Mutations in a nanobody designed against an IS110 family transposase

The starting design is a 114-residue nanobody (VHH) modelled against an IS110 family transposase from Rhodobacterales, whose sequence here may be only one domain. All structures and binding effects described are inferred by computation rather than observed.

Target: MQDTTGIDISKPVLDAFQLATGEHRQFPNDKPGCKALMRWIGKAPARVVFEPTGPCHRLLEQSLTRAGIAIVKVKPRYTNGH

Starting design: QVQLQESGGGLVQAGGSLRLSCAASGSLSSINLMGWYRQAPGKQREFVAISSRTEAGYAGSVKGRFTISRDNAKNTVYLQMNSLEPEDTAVYYCNVKQGNGQYWGQGTQVTVSA

Numbering is sequential along each chain and follows no antibody scheme. Much of the starting interface comes from the binder's CDR2, where R53 forms a salt bridge with target E51, Y58 hydrogen bonds to target L19, and I50, S52, T54 and E55 pack against the surface. Binder L33 in CDR1 and K97 in CDR3 meet target H24, while framework F47 covers target A20, T21 and G22. Every mutation is in the binder and is made on the running best, initially the starting design.

The first variant changes Y to K at position 58, where the tyrosine shares a backbone hydrogen bond with target L19. Judged against the running best, its predicted hold on the target is looser. The lysine variant has no reliable pose. The original bond uses only main-chain atoms, so the ring may help indirectly by steadying this segment.

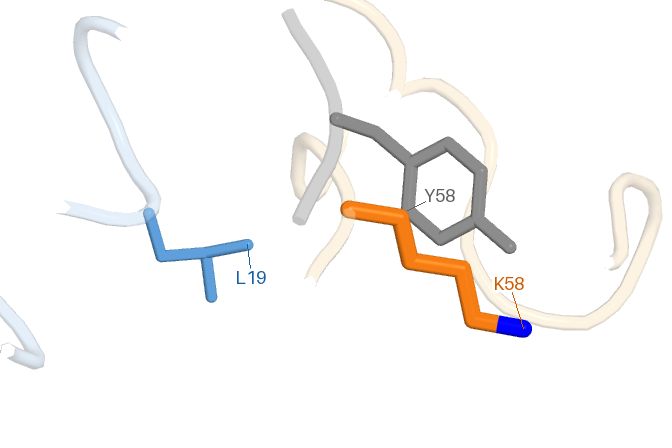
Y to K at position 58 with target L19; in the close-ups the old side chain is gray, the new one orange and target residues blue. The close-ups each come from a single predicted structure, whose polar contacts are dashed; the text counts only contacts that most of the models share.

E to M at position 55 replaces a glutamate lying against target F17, L19 and V49. The computed consequence is strengthened binding, and this variant becomes the running best. The pose shifts, placing methionine against target G6, F17 and V49. Binder I50 reaches target F17 and binder S52 hydrogen bonds to target D8, while binder T54 leaves target V74. A flexible nonpolar chain probably suits this hydrophobic patch better than a carboxylate, which is costly to strip of water.

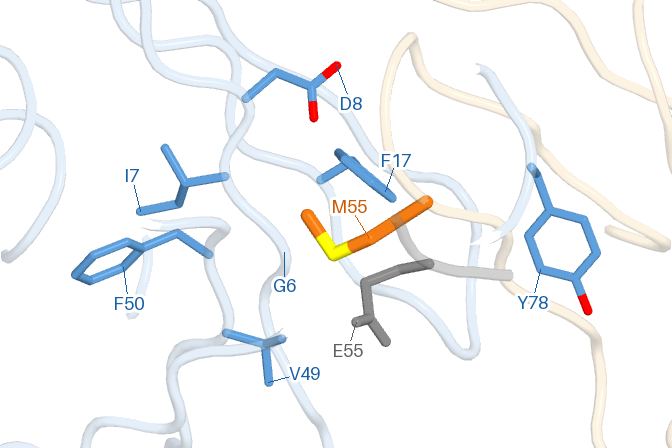
E to M at position 55 with target G6, I7, D8, F17, V49, F50 and Y78.

Y to F at position 58 removes the hydroxyl from the residue whose backbone pairs with target L19. The mutation has a neutral predicted influence on binding, and the running best keeps tyrosine. Phenylalanine retains the backbone bond, suggesting that the hydroxyl contributes little.

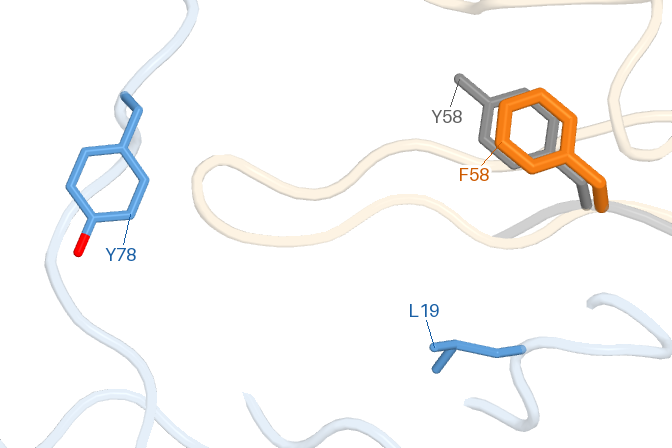
Y to F at position 58 with target L19 and Y78.

S to Y at position 52 alters a serine that hydrogen bonds to target D8 and rests against target F17. This weakens predicted affinity and is not kept. The variant cannot be placed on the target with confidence. The space beside these target residues is probably too tight for a ring.

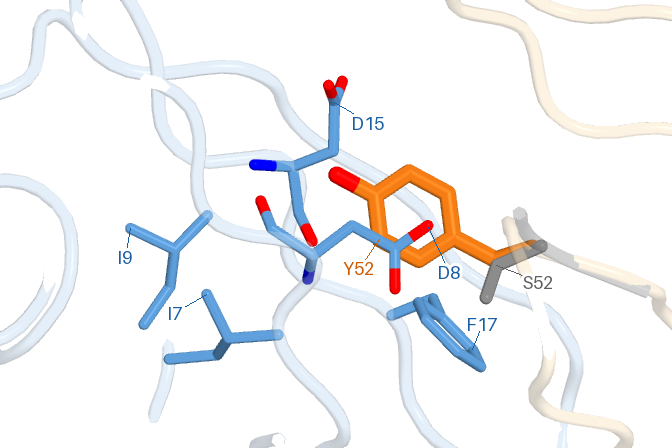
S to Y at position 52, laid onto the earlier design's pose, with target I7, D8, I9, D15 and F17.

G to L at position 99, in CDR3, adds a side chain where glycine only grazes target H24 and Q26. The computed verdict is reduced binding, so glycine stays. Leucine does pack against target Q26, and the contacts do not explain the loss. The loop may need backbone angles that glycine adopts more easily.

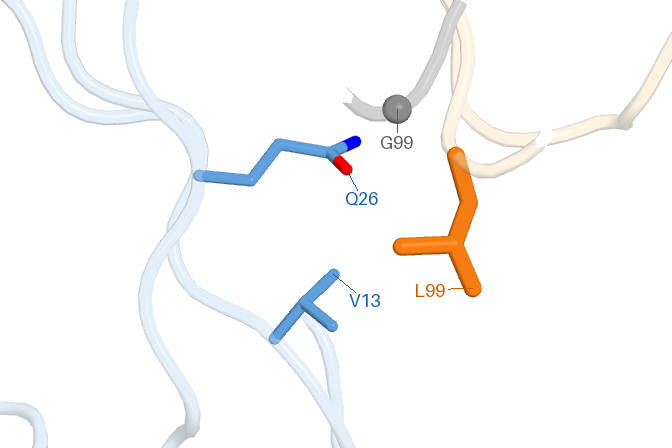
G to L at position 99 with target V13 and Q26.

Y to A at position 58 cuts the residue bonded to target L19 down to a methyl side chain. The models suggest this may render the binder less potent at binding, and it is set aside. Alanine only brushes target L19 and A20, and the backbone bond disappears. This supports the inference that the ring helps position the main chain.

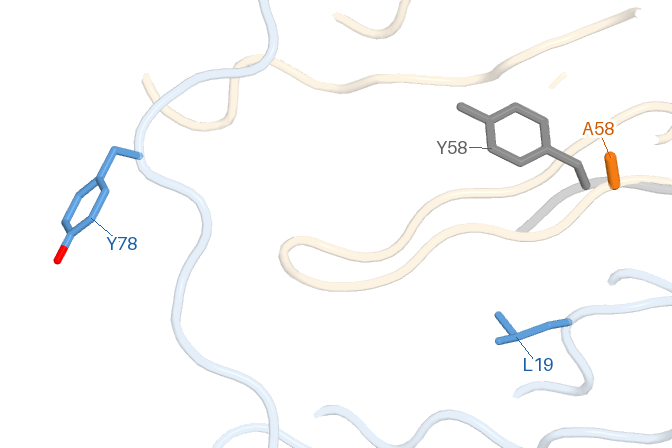
Y to A at position 58 with target L19 and Y78.

L to N at position 33 puts an amide where leucine packs against target F17 and H24. Against the running best, the modelled hold is looser, and leucine remains. Asparagine hydrogen bonds to target H24 but gives up the packing on F17. The polar contact apparently does not make up for the nonpolar one.

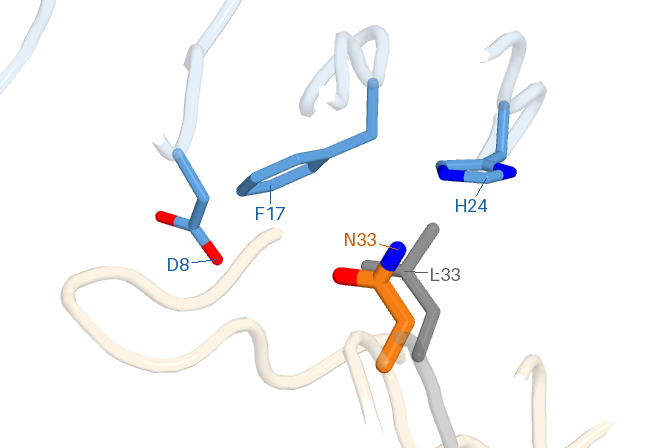
L to N at position 33 with target D8, F17 and H24.

L to F at position 33 offers an aromatic ring in place of the leucine on target F17 and H24. The predicted consequence is greatly weakened binding, and the variant is dropped. No dependable pose emerges. Phenylalanine is nonpolar like leucine, so its greater bulk and rigid shape are the likely problem.

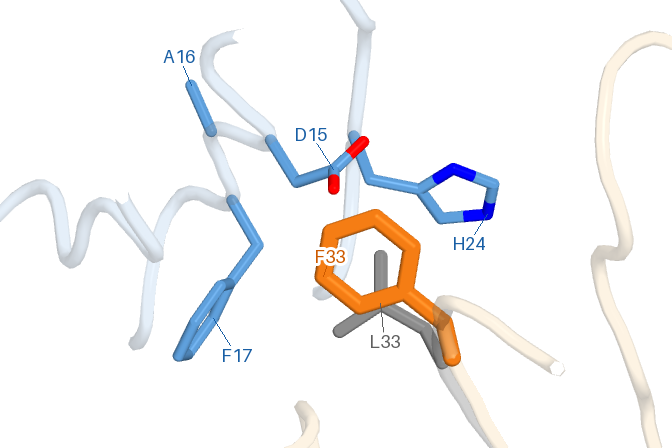
L to F at position 33 with target D15, A16, F17 and H24.

A to T at position 56 enlarges a residue in only faint contact with target L19. Its computed influence on binding is about neutral, so alanine is retained. Threonine forms backbone bonds with target Y78 and N80 and a hydrogen bond to T79. Binder T54 also pairs with the backbone of target R77 and Y78, and binder M55 meets target Y78. These additions bring no clear predicted gain, so contacts alone are an incomplete guide.

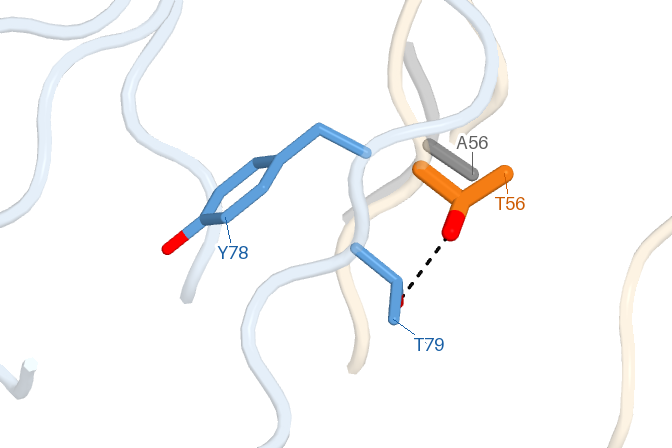
A to T at position 56 with target Y78 and T79.

A to Y at position 59 introduces a large ring where alanine just reaches target A20. Predicted affinity weakens, and the mutation is not carried forward. Tyrosine finds no consistent contact with the target. The reason for the loss is unclear, although the added bulk could disturb neighboring binder Y58.

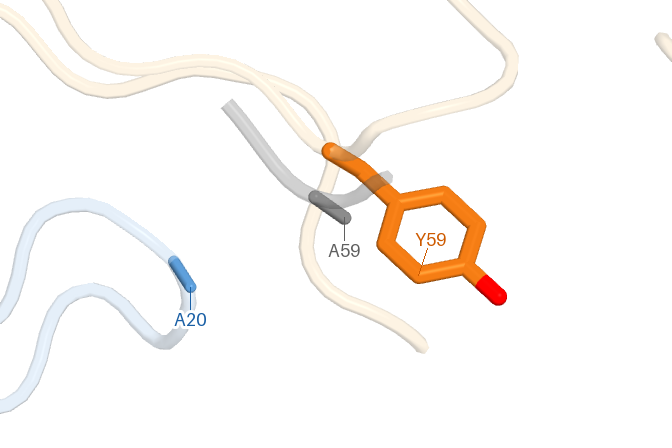
A to Y at position 59 with target A20.

L to P at position 33 exchanges the leucine on target F17 and H24 for a residue whose side chain closes onto the backbone. The computed verdict is improved binding, making this the running best. Proline keeps only the F17 contact, while binder I50 loses target G22 and binder M55 loses target F17. Since contacts are lost, the benefit may come from a compact nonpolar fit or a stiffer end to CDR1.

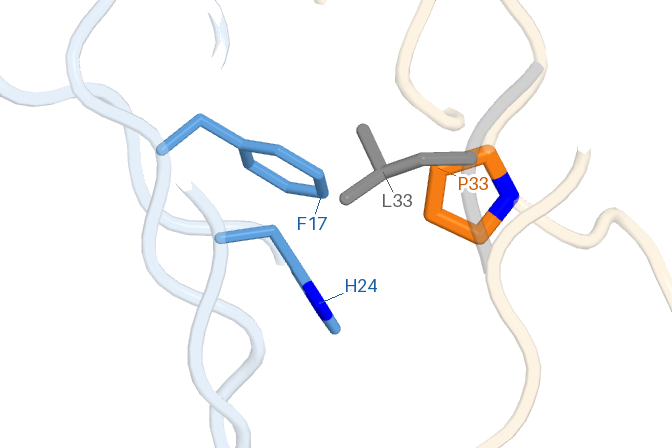
L to P at position 33 with target F17 and H24.

S to N at position 52 lengthens the polar residue that bonds to target D8 and touches target F17. The binder is predicted to be less potent at binding than the running best, which keeps serine. Asparagine preserves both contacts and also presses against D8, but binder P33 comes away from target F17. As with tyrosine, the site appears to have little room for a larger side chain.

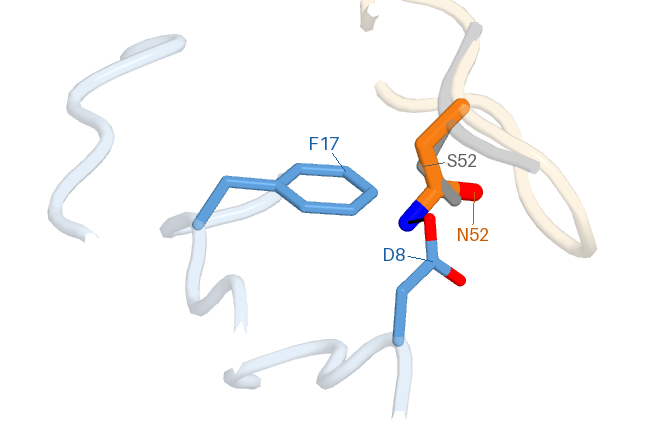
S to N at position 52 with target D8 and F17.

N to T at position 100 changes a CDR3 asparagine that packs against target Q26 and hydrogen bonds to its backbone. Relative to the running best, the predicted hold is far looser, and asparagine stays. Threonine makes no lasting contact with the target. Its shorter, branched side chain probably cannot reproduce the reach and geometry of the amide.

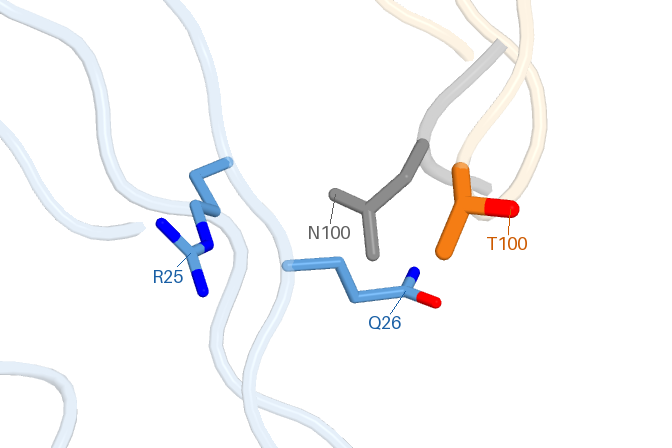
N to T at position 100 with target R25 and Q26.

P to I at position 33 replaces the proline resting on target F17 with a branched hydrophobic residue. The modelled consequence is weakened binding, so proline is kept. Isoleucine touches target F17 and H24, but binder R53 loses its salt bridge to target E51 and binder N100 detaches from target Q26. Extra bulk here may unsettle contacts elsewhere in the interface.

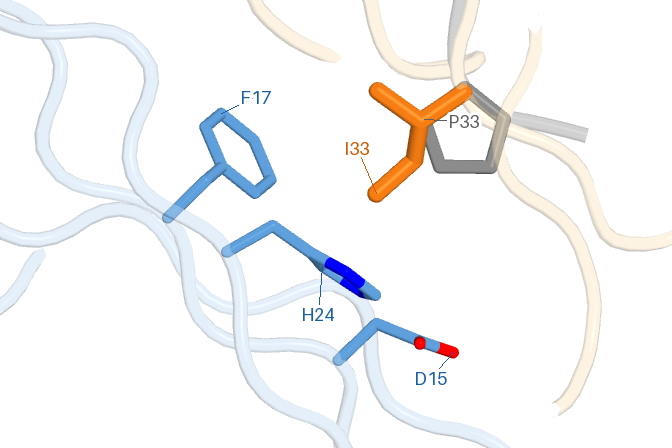
P to I at position 33 with target D15, F17 and H24.

M to Y at position 55 places a ring where methionine now lies against target G6, I7 and V49. This is predicted to disfavor binding and is not adopted. The pose shifts, with tyrosine contacting target G6, I7, F17 and T79. Binder F47, S52 and Y58 lose their contacts with target A20, F17 and L19, respectively. The rigid ring seems to fit only by displacing the binder.

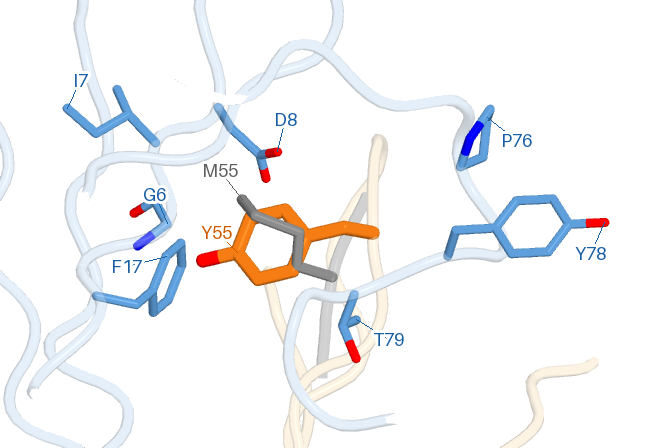
M to Y at position 55 with target G6, I7, D8, F17, P76, Y78 and T79.

Y to R at position 58 puts a long, charged side chain on the residue paired with target L19. Computed affinity weakens, and tyrosine remains. Arginine retains the backbone bond, so that bond cannot account for the difference. Together with the lysine, alanine and phenylalanine variants, this suggests a preference for an aromatic ring.

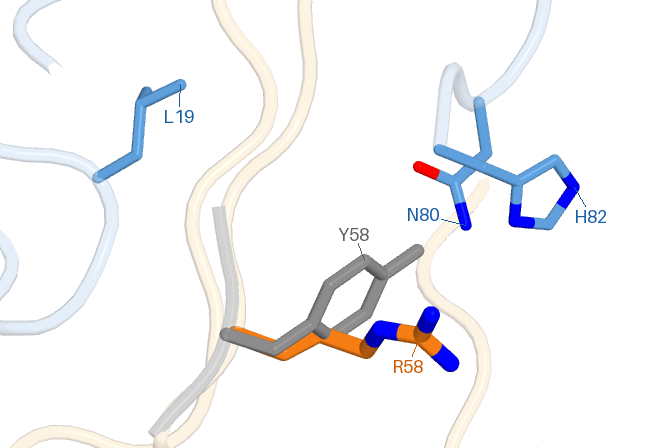
Y to R at position 58 with target L19, N80 and H82.

I to F at position 50 enlarges a hydrophobic residue that touches target F17. The predicted verdict is improved binding, and the variant becomes the running best. Phenylalanine spans target F17, L19 and G22. Binder T54 gains backbone bonds with target R77 and Y78, and binder M55 trades target I7 for Y78. Similar gains accompany the neutral threonine at position 56, so the ring's broader coverage of the strand surface is the likelier cause.

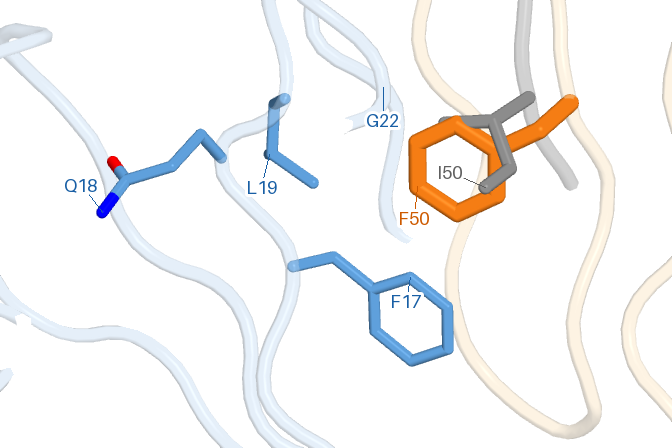
I to F at position 50 with target F17, Q18, L19 and G22.

M to R at position 55 brings a positive charge to the site where methionine contacts target G6, V49 and Y78. The binder is predicted to be far less potent at binding, so methionine stays. Arginine only skims target D8, L19, V49 and V74. Binder T54 gains packing on target D8 but loses its backbone bonds to target R77 and Y78, and the salt bridge from binder R53 to target E51 breaks. As with glutamate, a charge appears poorly suited to this nonpolar patch.

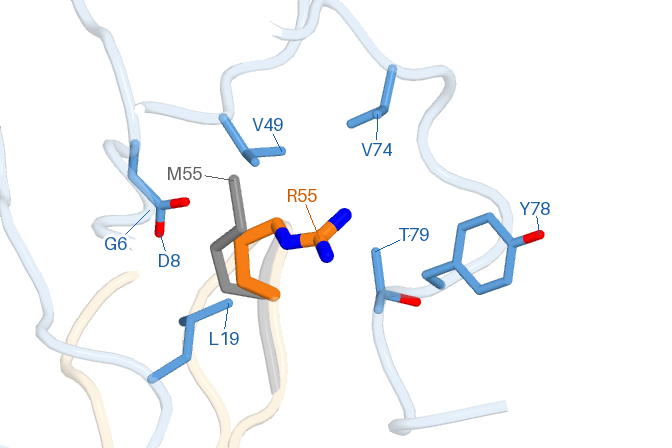
M to R at position 55 with target G6, D8, L19, V49, V74, Y78 and T79.

T to S at position 54 removes a methyl group from a residue that hydrogen bonds to target D8, packs against target E51 and pairs with the backbone of target R77 and Y78. The predicted hold is neither clearly firmer nor looser, and the running best keeps threonine. Serine retains the hydrogen bonds but not the E51 packing. Binder M55 moves from target Y78 to I7, and binder A56 loses a backbone bond to target N80. The hydroxyl and main chain probably matter more than the methyl.

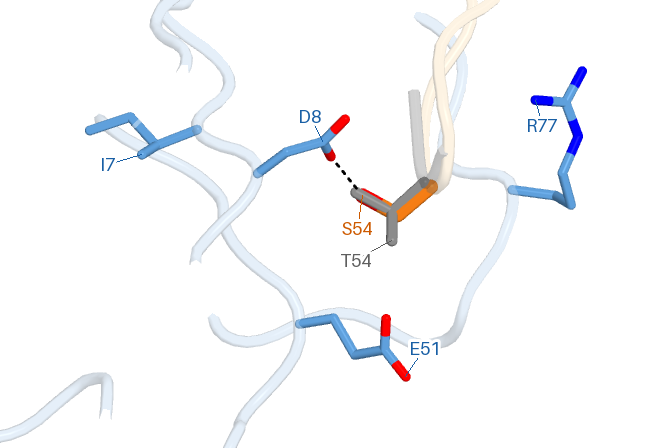
T to S at position 54 with target I7, D8, E51 and R77.

The best design overall carries E to M at position 55, L to P at position 33 and I to F at position 50. It is predicted to bind far better than the starting design, with moderate confidence in the modelled interface.

Final design: QVQLQESGGGLVQAGGSLRLSCAASGSLSSINPMGWYRQAPGKQREFVAFSSRTMAGYAGSVKGRFTISRDNAKNTVYLQMNSLEPEDTAVYYCNVKQGNGQYWGQGTQVTVSA

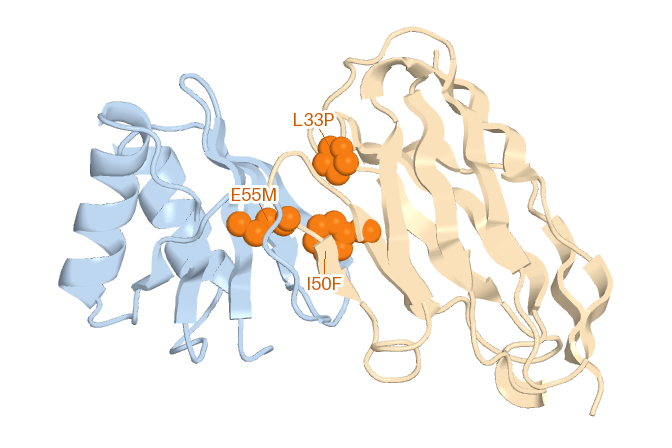
The whole final complex, with the target pale blue, the binder pale orange and side chains that differ from the start as orange spheres.

The predictions favor nonpolar side chains matched in size to the target's strand surface. Compact proline at binder position 33 and phenylalanine at 50 share target F17, flexible methionine at 55 covers target G6, V49 and Y78, and binder F47 lies over target A20 to G22. Position 58, whose backbone pairs with target L19, does best with tyrosine or phenylalanine.

Around this core, the models favor a small serine at binder position 52 and threonine or serine at 54 for target D8, and asparagine at 100 for target Q26. Binder R53 keeps its salt bridge to target E51, and the backbone of binder positions 54 and 56 pairs with the target loop from R77 to N80. The predictions disfavor charge or a rigid ring at 55, a polar or bulky residue at 33, and lysine, arginine or alanine at 58. They also disfavor threonine at 100 and the larger side chains tried at 52, 59 and 99.